Target, nicotinic acid mononucleotide adenylyltransferase from Paenibacillus: MAREVYSVPYGYEPQEDEIKGTLIYYDDFDGVEDKELANALELTESKKFKKLVLYPLHDATINRMLKHSTQPFYKREDRLHDWKRDQSNERLIMVEGWEGKRKKYTPMEAALRHLTEYYPAPHFVFISPLYANLFASYSFFDEWIKKIRLIINDKPRELHPNLMKYENRWEIITGRDENK

Starting design, a 75-residue minibinder: HFSFSSAILAAFWFLIQIYRQQLENLRQRLRQAKASSDGDGDEEIEEIEDEIDELEDALEELDEAMAEARERQSQ

Predicted structure:
């Protein structure tokens, strides 16, 4: 084994960490509780992300992907805006209305492309086990898991085998457990 | 040694790759159209967006079909 010997120049200080990028909360937010939103914001602050982006899915997207209906997009979006206005650090929070402007089914890959082009890198996607497993089932998963990092926000009952191929690209971070 | 089920999955995968290449090409054309948008460019933009929508929907169907085929194969 070759061993390099070097000296650190006098007065040299290591560069600080790279700019923390964007935490993207990709979800339907249907019936979302304040605790879930607060967990995302707490993670944004503790990991020193520049921005928390709340990305509510259009009801057409949810119906196409999961075959299930929700409250209309504008009601879920308004709920997120109301929560944001109550936060002392409101400036960290963006409620992303892009799917509301599209008014139609927006594939997950299209959402990821838009978000990663619009918000500063690096990109971390805060995502439920349900949506993480769905992401892993898509043919574009292999390409995109190399571009973003995933934070799974709850304990999964099971994980899609494709996630196991990229264990270094995701982690599970659950919110505070009020029971202990 | 090949099975009929494996041939079907391979065909779905191949078609997906073709559609993804077409989608990338359409996205490139859309970028170019938006960069030079004048009145005529708006009609072209809408047409390209419609083609992208159709292709994205077809890809969702193909991914769904592949997932179902794999599920039956594992039963």
């Amino acid at each position: 084994m070759a061993r390099e010997v070097y000296s650190v120049p006098y007065g040299y200080e290591p560069q600080e960490d790279e700019i923390k990028g964007t935490l993207i909360y990709y979800d339907d937010f249907d019936g979302v509780e304040d605790k879930e939103l607060a967990n995302a914001l707490e993670l944004t602050e503790s990991k020193k992300f520049k921005k928390l982006v709340l990305y509510p899915l259009h009801d057409a997207t949810i119906n196409r992907m999961l075959k299930h209906s929700t409250q209309p997009f504008y009601k879920r979006e308004d709920r997120l805006h109301d929560w944001k206005r109550d936060q002392s650090n409101e400036r960290l929070i963006m409620v992303e209305g892009w799917e509301g402007k599209r008014k139609k089914y927006t594939p997950m890959e299209a959402a990821l492309r838009h978000l990663t082009e619009y918000y500063p890198a690096p990109h971390f996607v805060f995502i439920s086990p349900l949506y993480a497993n769905l992401f892993a089932s898509y043919s574009f998963f292999d390409e995109w898991i190399k571009k973003i990092r995933l934070i799974i926000n709850d304990k999964p009952r099971e994980l899609h085998p494709n996630l196991m191929k990229y264990e270094n690209r995701w982690e599970i971070i659950t919110g505070r457990d009020e029971n202990k | 040694h090949f099975s009929f089920s494996s041939a079907i999955l391979a065909a779905f995968w191949f078609l997906i790759q073709i559609y993804r290449q077409q989608l990338e090409n359409l996205r490139q054309r859309l970028r170019q159209a938006k960069a030079s948008s004048d009145g005529d460019g708006d009609e072209e933009i809408e047409e390209i967006e419609d083609e992208i929508d159709e292709l994205e929907d077809a890809l969702e169907e193909l991914d769904e079909a592949m997932a179902e085929a794999r599920e039956r194969q594992s039963q």

The site combined target loops carrying Lys104, Tyr105, Pro107, Tyr138, Ser139 and Phe140 with charged helical residues, including Arg64, Glu109, Arg113 and Glu143. The starting binder met it with Ile16, Arg20, Arg27 and Arg31 on its first helix and an acidic stripe of Asp53, Glu56, Asp57, Glu60, Asp63 and Glu64 on its second. All structures and binding effects described here were predicted by a model, and none was measured experimentally. The starting sequence served as the first working design, and each mutant was compared with the working design of the moment.

D63S had a negative predicted effect. The binder's Asp63 had rested against the target's Tyr138 and Ser139, hydrogen bonding to both the backbone and side chain of the serine. The mutant could not be placed reliably. Serine is shorter and uncharged, so it probably could not reproduce the carboxylate's hold on this loop.

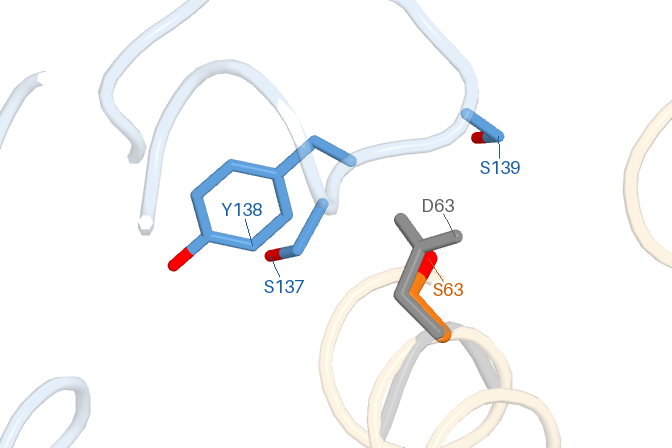
D63S overlaid on the earlier pose near Ser137, Tyr138 and Ser139, with the old side chain gray, the new one orange and target residues blue. Throughout, dashed lines are the polar contacts of just the one model drawn; the text counts only contacts that most of the models share.

With D57I, the modelled interface deteriorated. Asp57, on the binder's second helix, had formed a salt bridge and a backbone hydrogen bond with the target's Arg64. Isoleucine cannot pair with a charge, a plausible cost, although the mutant's position was too uncertain to confirm this.

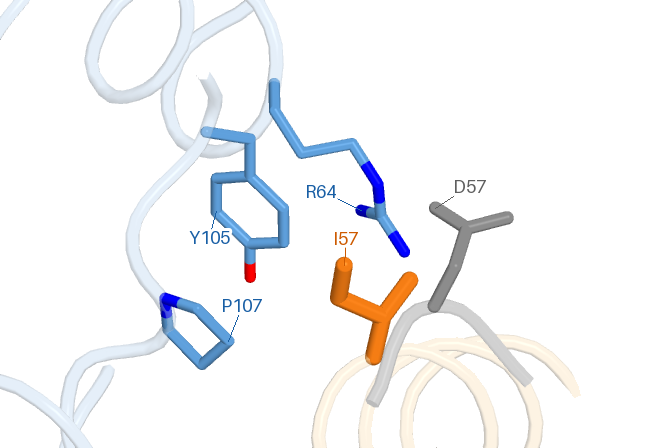
D57I beside the target's Arg64, Tyr105 and Pro107.

R31E was predicted to destabilize the complex, and no dependable binding mode emerged. The binder's Arg31 had sat near the like-charged target Arg113 while forming a salt bridge with Glu117. Reversing the charge could have relieved one repulsion, but presumably created another in place of the bridge.

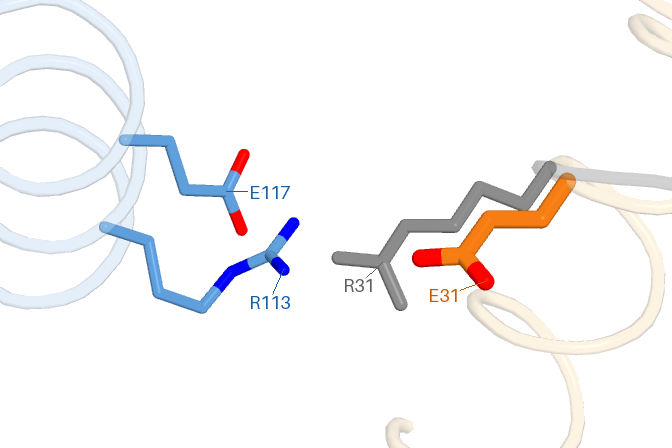
R31E on the earlier pose, with the target's Arg113 and Glu117.

The predicted effect of R20H was negative. From the first helix, the binder's Arg20 had hydrogen bonded to the backbone of the target's Ser139, lain against Phe140 and paired with Glu143. Histidine, shorter and mostly neutral, seemed a poor substitute in these roles, and the mutant's placement was unresolved.

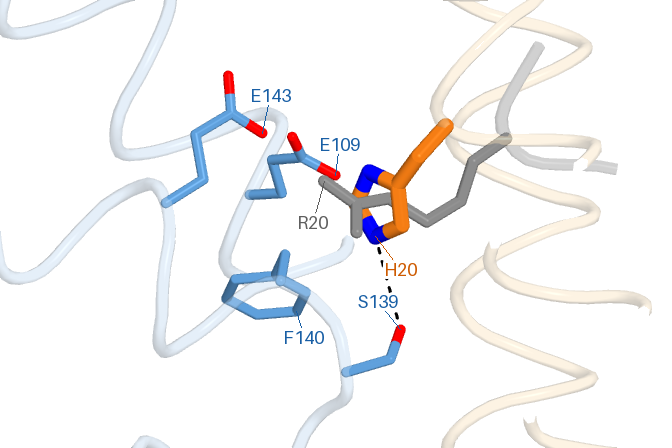
R20H among the target's Glu109, Ser139, Phe140 and Glu143.

R20Q also made the modelled interface deteriorate, leaving no trustworthy arrangement of the chains. Glutamine can donate hydrogen bonds but has no charge to offer the target's Glu143, which suggested that polarity alone was insufficient.

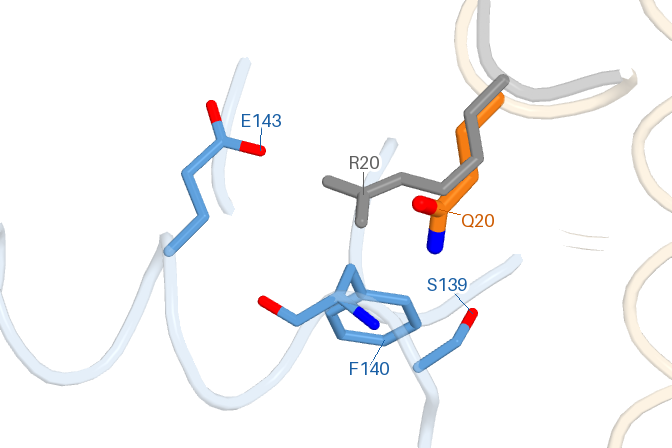
R20Q superimposed on the earlier pose, near the target's Ser139, Phe140 and Glu143.

R20M was predicted to destabilize the complex. Methionine preserves a long, flexible chain that might lie against the target's Phe140, but lacks arginine's charged, hydrogen-bonding tip. Whether any packing survived could not be read from the uncertain model.

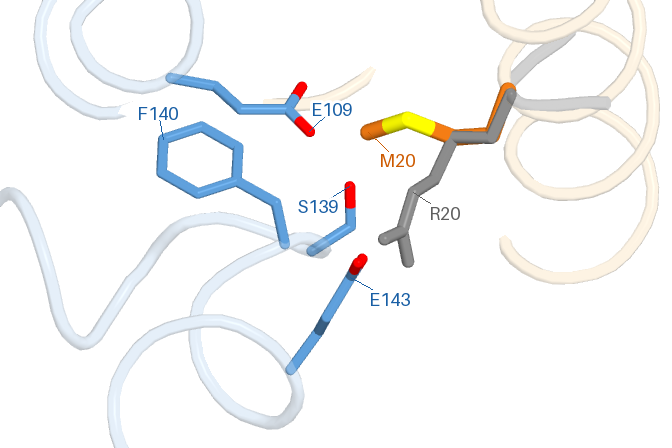
R20M in the earlier pose, with the target's Glu109, Ser139, Phe140 and Glu143.

For D57E, the predicted effect was negative, and the binder had no well-defined position. Glutamate kept the charge with which Asp57 had engaged the target's Arg64, adding only a methylene. The contacts did not explain the result, though the extra reach may have been awkward in this binding geometry.

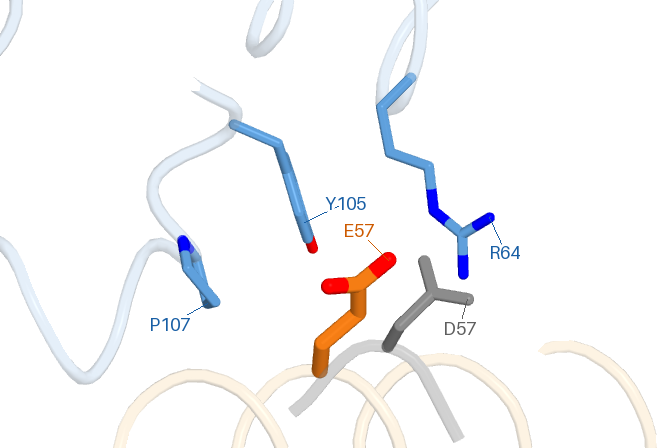
D57E with the target's Arg64, Tyr105 and Pro107.

The modelled interface deteriorated with D63W, which could not be positioned with confidence. Tryptophan put a bulky ring where the binder's carboxylate had accepted hydrogen bonds from the target's Ser139. Together with the serine mutant, this suggested that the loop preferred aspartate's particular size and chemistry.

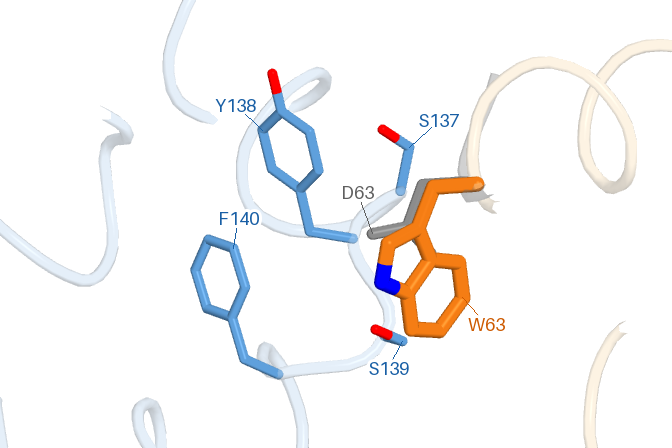
D63W laid onto the earlier pose beside the target's Ser137, Tyr138, Ser139 and Phe140.

E60R was predicted to destabilize the complex. In the middle of the binder's acidic stripe, Glu60 had nestled against the target's Arg64, Tyr105 and Tyr138, hydrogen bonding to the tyrosines. No credible pose was obtained for the mutant. A longer, positive side chain may have crowded this space and been repelled by Arg64.

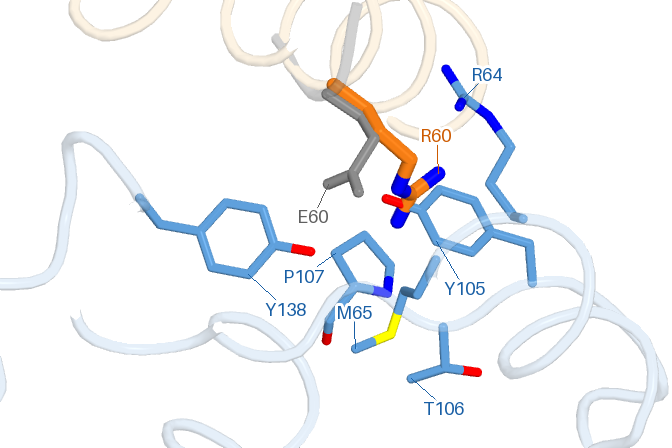
E60R on the earlier pose, surrounded by the target's Arg64, Met65, Tyr105, Thr106, Pro107 and Tyr138.

R20L had a negative predicted effect and left the binding mode unclear. Leucine could offer hydrophobic surface to the target's Phe140, but nothing polar to Ser139 or Glu143. Every replacement tried at binder position 20 had given up arginine's reach and dependable positive charge, the likeliest common cause.

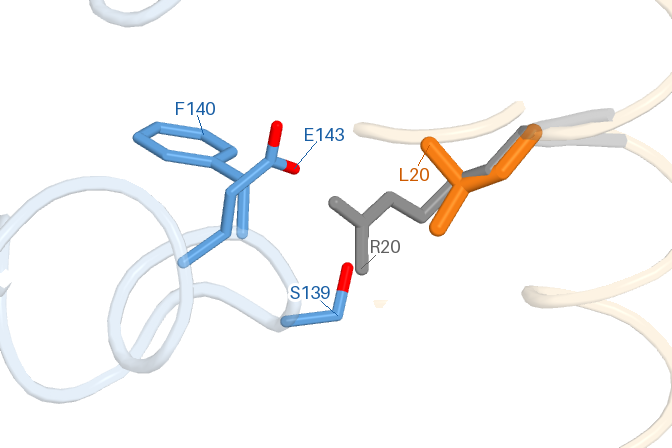
R20L overlaid on the earlier pose, facing the target's Ser139, Phe140 and Glu143.

With D53L, the modelled interface improved. The binder's Asp53 had formed a salt bridge with the target's Lys104, whereas Leu53 lay against Arg102, and the whole binder shifted. Its Arg27 left the like-charged target Arg113 and gained a salt bridge with Glu143, while its Ile52 settled against Arg113.

There were apparent costs too: the binder's Glu56 approached the target's Glu109, and its Glu60 stopped packing against Arg64. The benefit may therefore have come from the new seating as a whole more than from the leucine's own contact. This mutant became the working design.

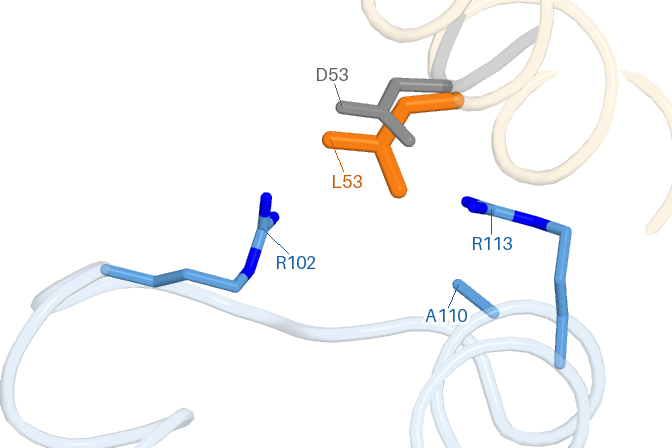
D53L near the target's Arg102, Ala110 and Arg113, with the old binder laid onto the new pose.

L59N was predicted to stabilize the complex. On the binder's second helix, Leu59 had only grazed the target's Glu109, while Asn59 hydrogen bonded to Ser139. A small amide probably suited these polar surroundings better than an underused hydrophobic group. Although the binder's Leu53 lost its contact with Arg102, the change was carried forward alongside D53L.

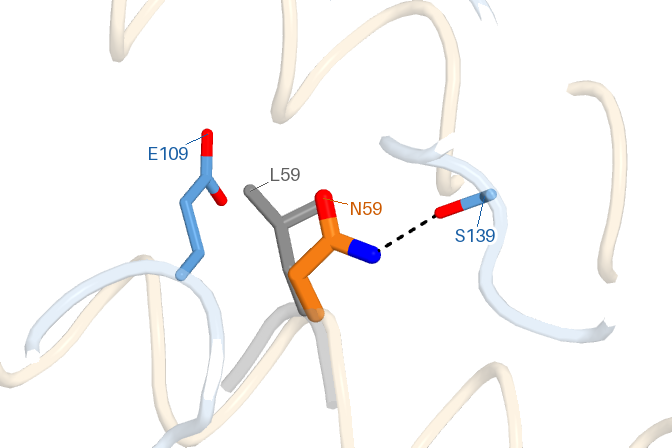
L59N with the target's Glu109 and Ser139.

The predicted effect of E56R was strongly negative. The binder's Glu56 had fitted against the target's Pro107, Glu109 and Ala110 and formed a salt bridge with Arg113. Arginine might have paired with Glu109, but would also have brought extra bulk and a positive charge next to Arg113. These costs probably dominated, although the mutant gave no reliable structure to inspect.

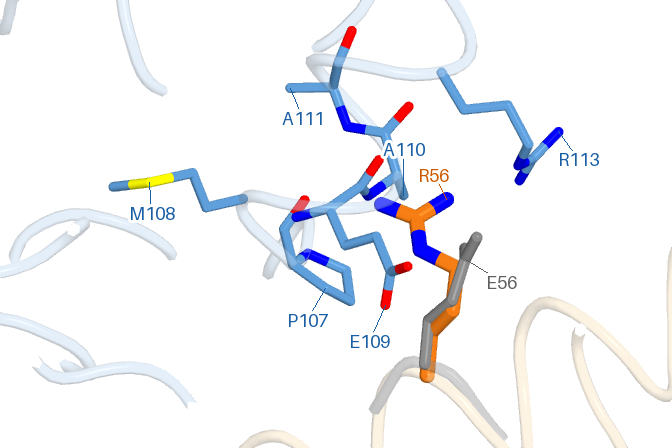
E56R placed on the earlier pose, with the target's Pro107, Met108, Glu109, Ala110, Ala111 and Arg113.

L23F made the modelled interface deteriorate sharply, with no convincing placement of the binder. Its Leu23, on the first helix, had made only marginal contact with the target's Glu109, which did little to explain so large a loss. A rigid aromatic ring may have crowded that glutamate or disturbed the binder's own helix packing.

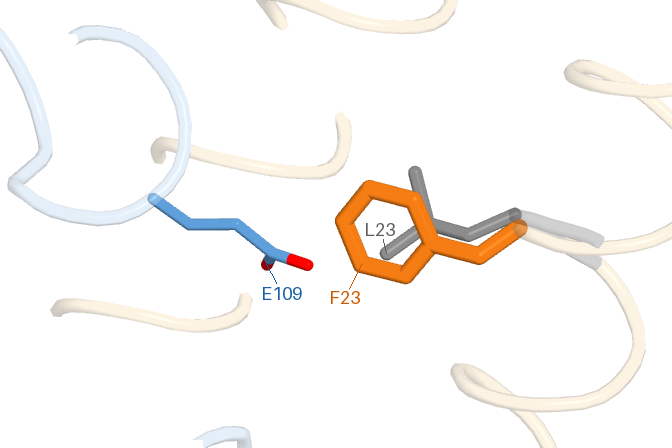
L23F superimposed on the earlier pose next to the target's Glu109.

D57E, now made in the D53L/L59N background, was predicted to stabilize the complex. The binder's Asp57 had paired with the target's Arg64 and leaned on Tyr105. Glu57 instead formed a salt bridge with Arg102 and lay against Pro107, while the binder's Glu60 gained packing against Met108.

The same change had been unfavorable in the starting design. The intervening shift had plausibly brought Arg102 within reach of the longer acid, so the value of a side chain appeared to depend on how the helix was seated. D57E joined the working design.

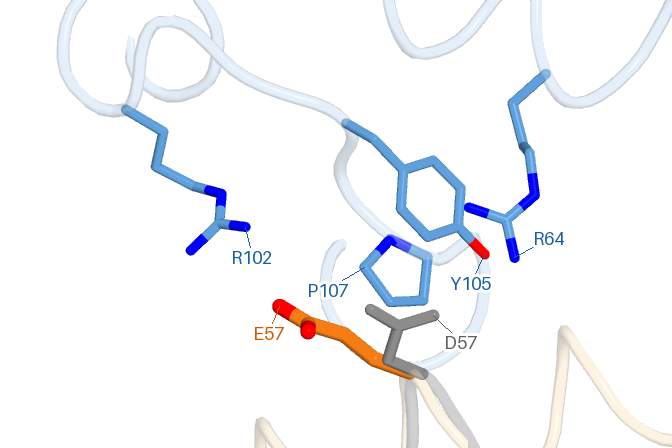
D57E among the target's Arg64, Arg102, Tyr105 and Pro107.

For E60L, the predicted effect was roughly neutral. The binder's Glu60 had hydrogen bonded to the target's Tyr105 and the backbone of Met108 and Glu109, and had packed against Pro107, Met108, Tyr138 and Phe140. Leu60 gave up those hydrogen bonds but packed against Tyr105, Pro107 and Tyr138, and the binder's Glu57 gained a salt bridge with Lys104. Hydrophobic contact, the new bridge and no longer having to bury a charge may have balanced the losses. The working design kept Glu60.

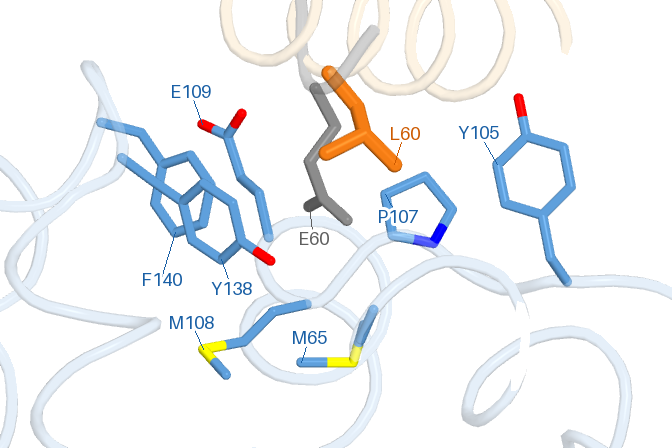
E60L with the target's Met65, Tyr105, Pro107, Met108, Glu109, Tyr138 and Phe140.

E64L had a positive predicted effect. The binder's Glu64 had lain against the target's Arg64 and formed a salt bridge with it. Leu64 kept the packing and extended it to Tyr138, and the binder's Glu68 gained a salt bridge with Lys67. Meanwhile, the binder's Glu60 lost its contact with Phe140 and its hydrogen bond to the Glu109 backbone. Covering the tyrosine ring and the arginine's aliphatic stem seemed to be worth more here than the ion pair, and the change was kept.

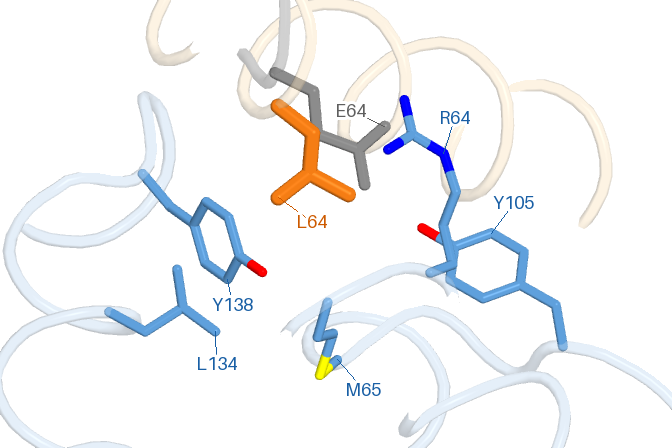
E64L beside the target's Arg64, Met65, Tyr105, Leu134 and Tyr138.

The best design overall was D53L/D57E/L59N/E64L. Its modelled interface was greatly improved over the start and was predicted with confidence.

Final sequence: HFSFSSAILAAFWFLIQIYRQQLENLRQRLRQAKASSDGDGDEEIEEIEDEILELEEANEELDLAMAEARERQSQ

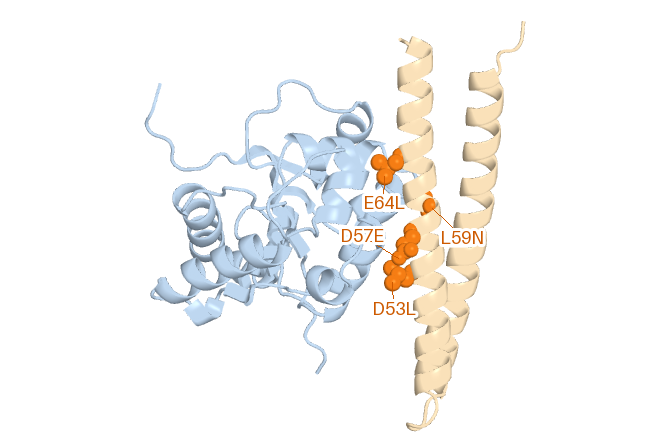
The final complex, with the target pale blue, the binder pale orange and the side chains that differ from the start shown as orange spheres.

Taken together, the predictions favored a binder whose second helix combined acids with a few well-placed hydrophobic groups. The target's Ser139 was best served by small polar residues, Asp63 and Asn59. Binder position 60, against the target's Tyr105, Pro107 and Tyr138, accepted glutamate or leucine. Glu56 paired with the target's Arg113, and Glu57 with Arg102, although the longer acid at 57 was favored only in the shifted design. Leucine was preferred to the original acids at 53, against Arg102 and Pro107, and at 64, against Arg64 and Tyr138.

On the first helix, the predictions favored keeping Arg20, which ended up alongside Arg27 in salt bridges with the target's Glu109 and Glu143. Further support came from contacts that were never varied directly: the binder's Ile16 on Ser139, Ile52 on Arg113, Glu61 with Arg64 and Glu68 with Lys67.

The predictions argued most strongly against arginine at binder position 56 and phenylalanine at 23. In the starting design they also disfavored neutral replacements at 20, charge reversal at 31 or 60, isoleucine at 57, and serine or tryptophan at 63.